Biochemist: Which surface of the toxin CcdB does this 77-residue minibinder cover?

The target sequence is: MARFDVYEYKSMSVPVVLDMQADLLSDFVTCVVVPLVPEFTAGKEIAFKLKPVIQIREENYILMTTDMAAIKRKSLGKFVENIEKEHRQDVIEANDFLFQGL

The starting binder is: MLTREEAEREAREAVRVLDEFFEENPEVDVYASGRNLEKLRREARERGEPEALEAAILLVRMLIRLEEIEEEEEAAQ

Predicted complex (target, then binder):
Amino acid sequence: MARFDVYEYKSMSVPVVLDMQADLLSDFVTCVVVPLVPEFTAGKEIAFKLKPVIQIREENYILMTTDMAAIKRKSLGKFVENIEKEHRQDVIEANDFLFQGL
Amino acid sequence: MLTREEAEREAREAVRVLDEFFEENPEVDVYASGRNLEKLRREARERGEPEALEAAILLVRMLIRLEEIEEEEEAAQ
């Protein structure tokens, strides 16, 4: 289990989530995640620095950074993919933008 | 600016508070979400759950700080 792993999630409106938890905290019950929603479901949400487009298995998702949440680790489903290589900077910039005093 | 050790310590303490909250509230799968930190704090105060939400906010901030430190260290190599 590593940061930037994508897991299936138990919600129809949020089919997958991005794991943001640091590896040193992997033994705790709590995990911090960001929802990933299909691009067409996001509607006209602007895919700007705050909500970047993330490609997972050739499908586009919007990183819903503003919906970042703490959940139980056991609520995570099947591992899908790690997006660090392709999208690390997109995620970091979105997190920075969120916490610069919006 | 927090050092790596300080950020790790703060994150570990925050996650312990959240673990206790989830153990005491087995029906809750998602605790904190929202569009900005001020709104989250206001809502937690209104719901009477400020300690768990403050821990979630702190955890998120520390995870981001640890990521920044990793970026700085990689850039220095």

Structural biologist: The binder's first helix lies along the target's L24 to T30 stretch, and the following loop runs beside the strand around target A70. Its third helix reaches from target V32 to the helix bearing I92 and F99. All structures and binding outcomes here are computed, not measured.

Biochemist: Does the R35L/L37E variant bind less or more avidly than the starting design?

Structural biologist: About equally, by prediction, so the starting design remains the current lead. Binder loop residue 35 gives up a hydrogen bond to target T66 and a nearby like charge, K51, to touch target L98 and L102. These effects may cancel. Residue 37, in the second helix, makes no lasting contact either way.

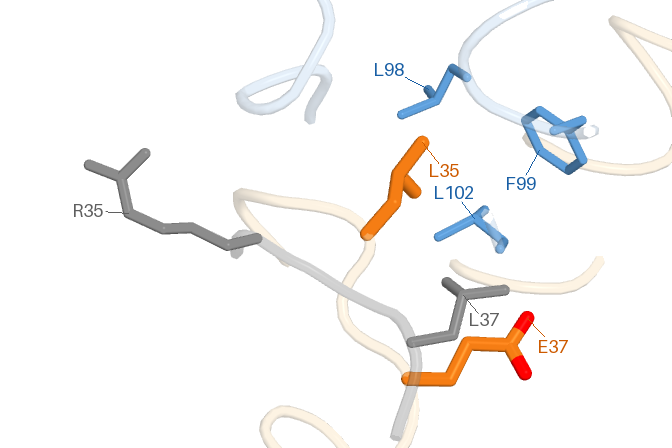
R35L/L37E near target L98, F99 and L102, with the old binder overlaid on the new pose, old side chains gray, new ones orange and target residues blue. These views use one predicted model apiece and draw its polar contacts as dashes; a bond that most other predictions lack is treated as absent in the text.

Biochemist: Is G34A/N36D bad news for binding?

Structural biologist: Yes, predicted binding suffers. In the binder's loop, A34 gains a backbone hydrogen bond with target M68, while residue 36 stays unengaged. Binder R35 gains a salt bridge to target D67, but binder E71 loses one to R88. The contacts don't clearly explain the decline.

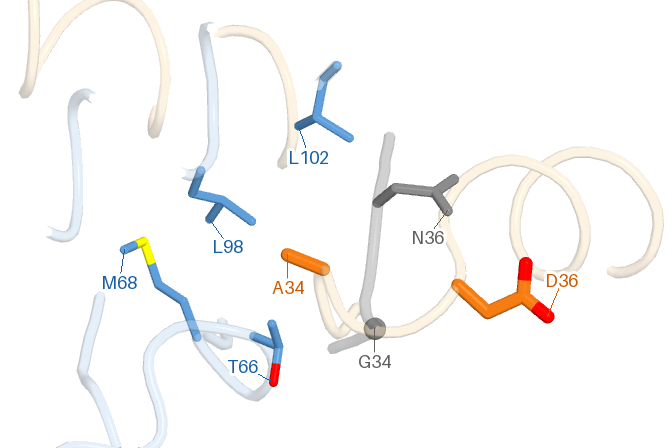
G34A/N36D with target T66, M68, L98 and L102.

Biochemist: Would I regret ordering D29S/L63N?

Structural biologist: No, it improves predicted binding and becomes the current lead. Loop residue 29 trades a backbone hydrogen bond with target K72 for a hydrogen bond to Y9. In the third helix, leucine rests against target A22 and V32, whereas asparagine hydrogen-bonds to Q21 and the A22 backbone. Its amide plausibly satisfies polar groups that leucine cannot, though either mutation could supply the gain.

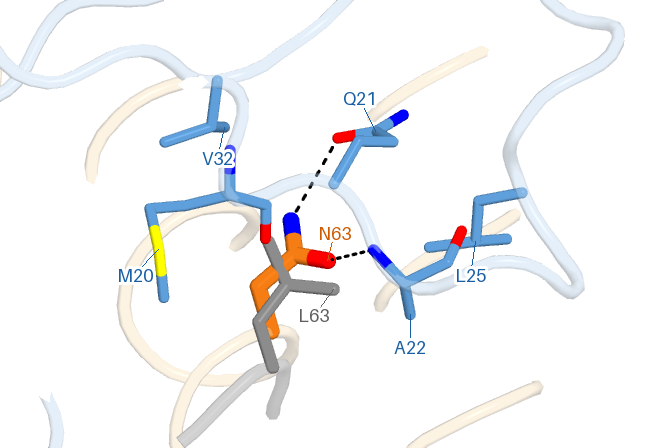
L63N with target Q21, A22 and V32.

Biochemist: Would F22S be worth keeping?

Structural biologist: No, modelled binding declines. From the first helix, F22 spans target T30, A70, I71 and K72, while serine reaches only K72. Losing the ring's broad coverage is the likely cost.

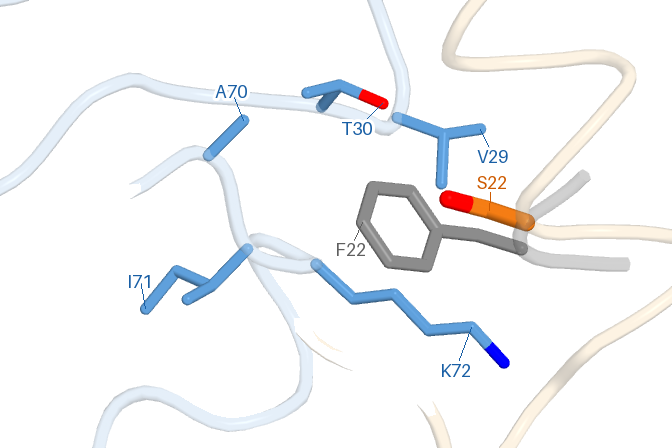
F22S with target T30, A70, I71 and K72.

Biochemist: Assume L2Y/L59Y is introduced. Is binding predicted to drop?

Structural biologist: Yes, it's predicted to drop. Residue 2, near the binder's amino terminus, stays off the interface. In the third helix, L59 touches target V32; tyrosine adds L25, F28 and T30, with hydrogen bonds to Q21 and the T30 backbone. However, binder E8 loses target L24 and binder D19 loses V29, suggesting that the ring crowds the first helix.

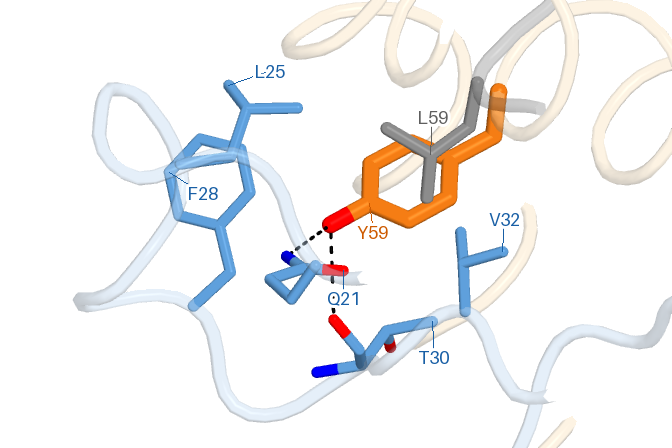
L59Y with target Q21, L25, F28, T30 and V32.

Biochemist: Does D19I/Y31K bind less or more avidly than the current lead?

Structural biologist: Far less avidly, by prediction, and the binder can't be placed reliably. In the current lead, first-helix D19 hydrogen-bonds to the backbone of target V29 and T30, and loop residue Y31 lies against target D67 and A69. An isoleucine side chain cannot make those bonds, a plausible cause, although Y31K may contribute.

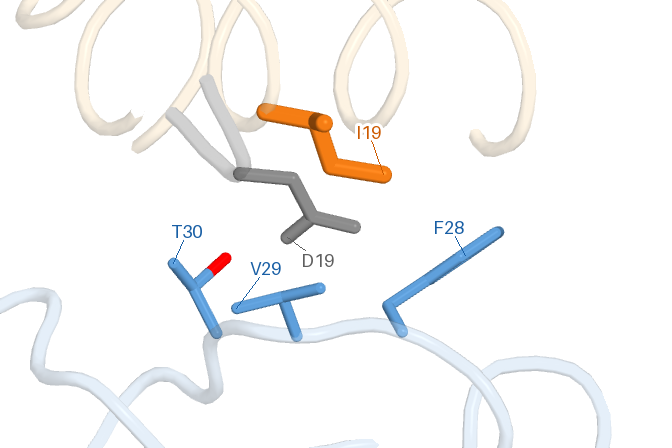
D19I with target F28, V29 and T30.

Biochemist: Frankly, is L59T bad news?

Structural biologist: Yes, predicted binding suffers badly, with no dependable bound arrangement to inspect. Threonine is shorter, more polar and less suited to a helix, so it probably cannot reproduce leucine's fit against target V32.

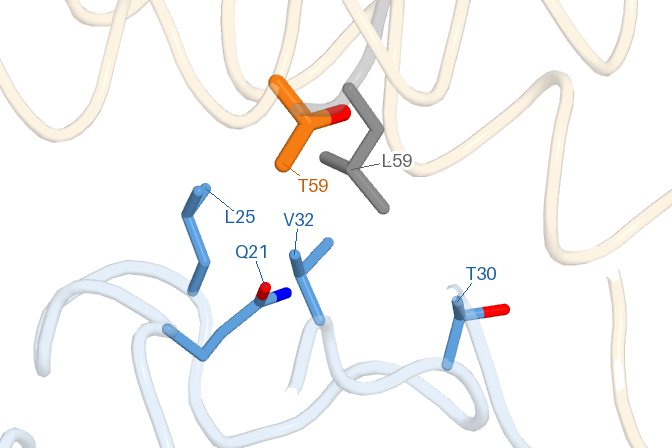
L59T with target Q21, L25, T30 and V32.

Biochemist: Is N63S something I'd regret ordering?

Structural biologist: Probably; computed binding gets worse. Asparagine's hydrogen bonds to target Q21 and A22 disappear, and serine only grazes that area. Polarity alone seems insufficient without the reach.

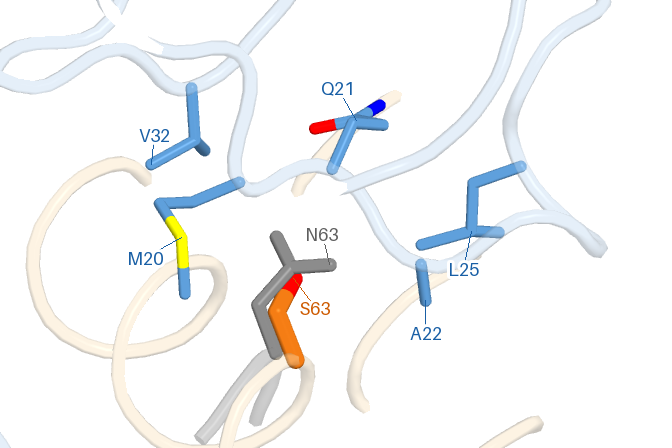
N63S with target M20, Q21 and A22.

Biochemist: If L59F/E71H were adopted, would it be worth keeping?

Structural biologist: No, predicted binding falls sharply. F59 extends beyond target V32 to Q21, L25, F28, T30 and C31, but binder D19 loses hydrogen bonds and binder E8 again loses target L24. Farther along the third helix, residue 71 leaves target I92 and only brushes R88. The resemblance to tyrosine suggests crowding at 59, though histidine's share is unresolved.

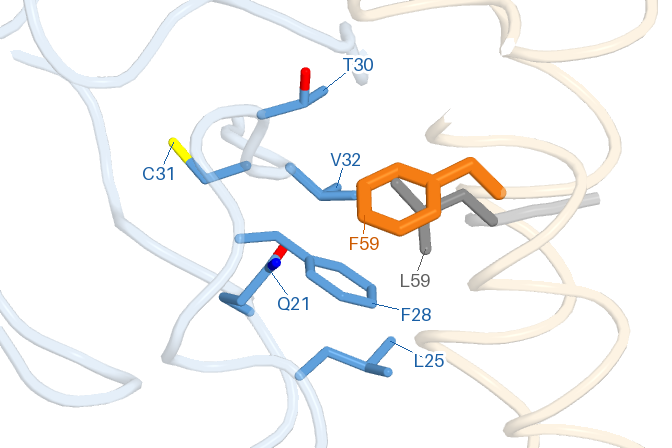
L59F with target L25, F28, T30, C31 and V32.

Biochemist: Suppose Y31L/L66I goes in. Should binding drop?

Structural biologist: No, it's predicted to stay about level, so the current lead stands. Residue 31 keeps target D67 but loses A69, while third-helix residue 66 adds target L24 and L25 to its A22 contact. Lost polar contacts, including binder E67's salt bridge to target R3, may offset that packing.

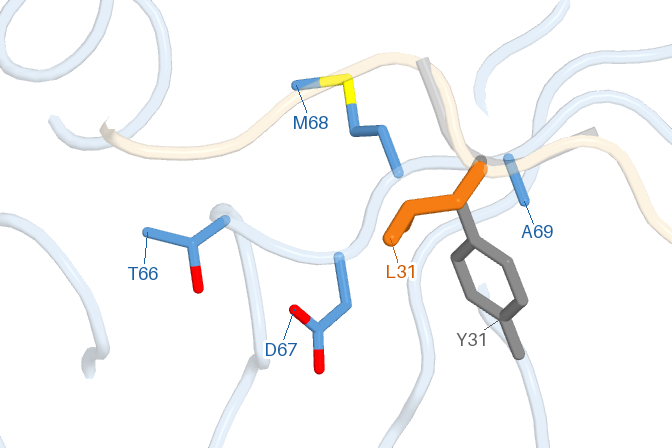
Y31L with target D67 and A69.

Biochemist: Does L2S bind less or more avidly?

Structural biologist: About equally in the predictions, and it isn't kept. Neither leucine nor serine at this loop position holds any lasting contact with the target.

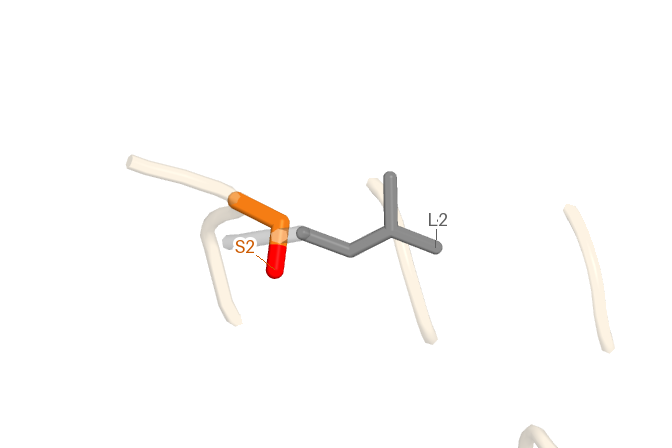
L2S, with no target residue near enough to draw.

Biochemist: Is E71V bad news for binding?

Structural biologist: No, good news: predicted binding rises, making this the current lead. Glutamate lies against target I92, while valine only skims R88 and I92. Binder V15 regains target T30, but other contacts disappear, including binder E70's salt bridge to R3. The contacts leave this gain unexplained.

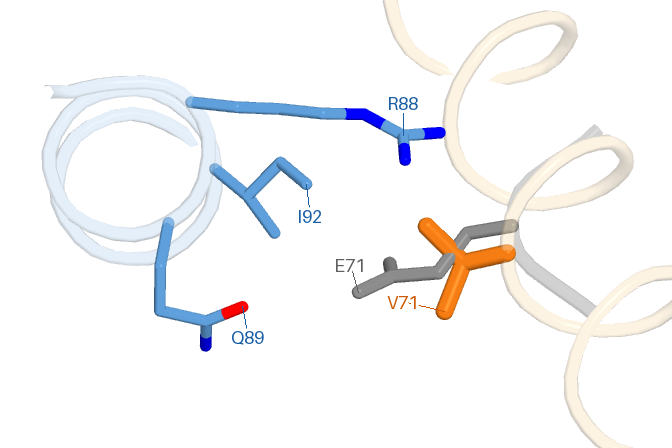
E71V with target R88, Q89 and I92.

Biochemist: Would I regret ordering Y31R/E67Q?

Structural biologist: Not really; expected binding is essentially unchanged, and the current lead stays. R31 forms a salt bridge with target D67 but lacks tyrosine's contact with A69. In the third helix, binder residue 67 exchanges salt bridges to target R3 and R88 for a hydrogen bond to N95. The trades may balance.

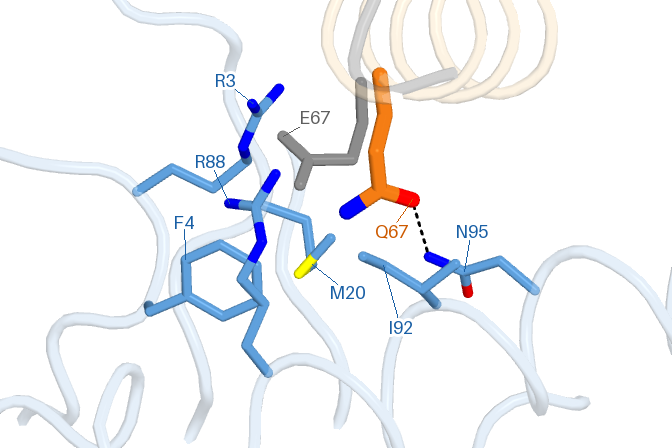
E67Q with target R3, R88, I92 and N95.

Biochemist: Would I64Y/E67M be worth keeping?

Structural biologist: Yes, modelled binding improves, and it becomes the current lead. In the third helix, Y64 keeps isoleucine's contacts with target N95 and F99, loses M68, and adds hydrogen bonds to D96 and Q100. M67 gives up glutamate's salt bridges and nestles among target R3, M20, I92 and N95. A hydroxyl-bearing ring and a flexible nonpolar chain seem to suit this mixed surface, but their contributions can't be separated.

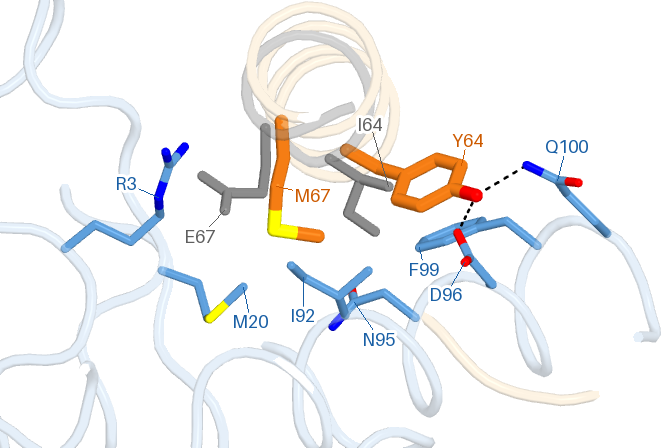
I64Y/E67M with target R3, M20, I92, N95, D96, F99 and Q100.

Biochemist: Assume A32L is introduced. Is binding predicted to drop?

Structural biologist: Yes, it's predicted to drop steeply. This loop residue keeps its backbone hydrogen bond with target M68, but binder S29 loses target Y9 and binder Y31 loses D67. Extra bulk may disturb the loop, although those changes hardly explain so large a fall.

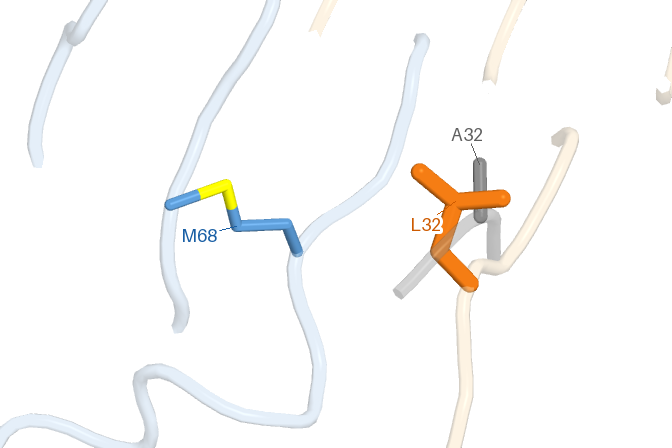
A32L with target M68.

Biochemist: Does F22H/Y64T bind less or more avidly?

Structural biologist: Less avidly, by prediction. H22 hydrogen-bonds to target T30 and keeps A70 and I71, but loses K72. T64 hydrogen-bonds to target N95 and keeps F99, but lacks tyrosine's bonds to D96 and Q100. Both side chains are smaller, and the loss of reach at either could be responsible.

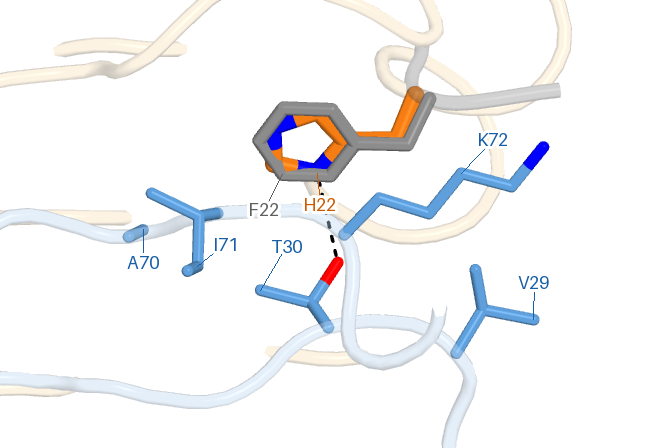
F22H with target T30, A70, I71 and K72.

Biochemist: Which design comes out best overall?

Structural biologist: The one carrying D29S/L63N/I64Y/E67M/E71V, which is predicted to bind far better than the start, with a confidently modelled interface.

Its sequence is: MLTREEAEREAREAVRVLDEFFEENPEVSVYASGRNLEKLRREARERGEPEALEAAILLVRMNYRLMEIEVEEEAAQ

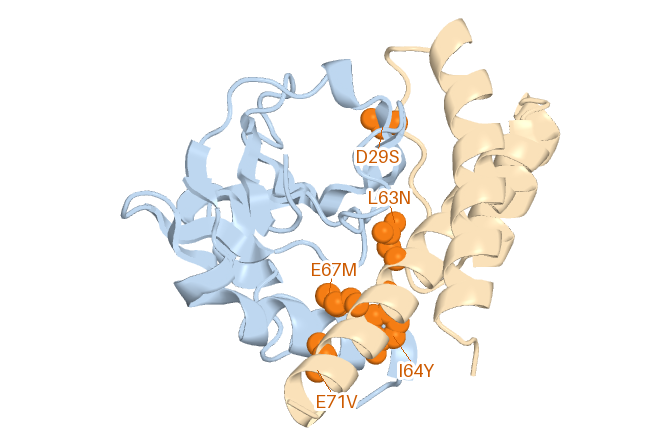
The final complex, with the target pale blue, the binder pale orange and side chains that differ from the start as orange spheres.

Biochemist: So what does CcdB want from a binder?

Structural biologist: In the binder's first helix, the predictions favor aspartate at 19 to bond with the target's V29 and T30 backbone, and phenylalanine at 22 to span T30 and the A70 strand. In the loop, which pairs with the target's backbone, they favor a small alanine at 32, with serine at 29 and some latitude at 31.

In the third helix, they favor leucine at 59 against target V32, asparagine at 63 reaching target Q21 and A22, tyrosine at 64 together with methionine at 67 along the target's helix, and valine at 71.

They disfavor shrinking binder residues 22 or 63 to serine, enlarging 32 to leucine, or putting threonine at 59. Variants with aromatic rings at 59 also fare worse despite touching more of the target, so added contacts appear a poor bargain when they loosen binder D19's hydrogen bonds.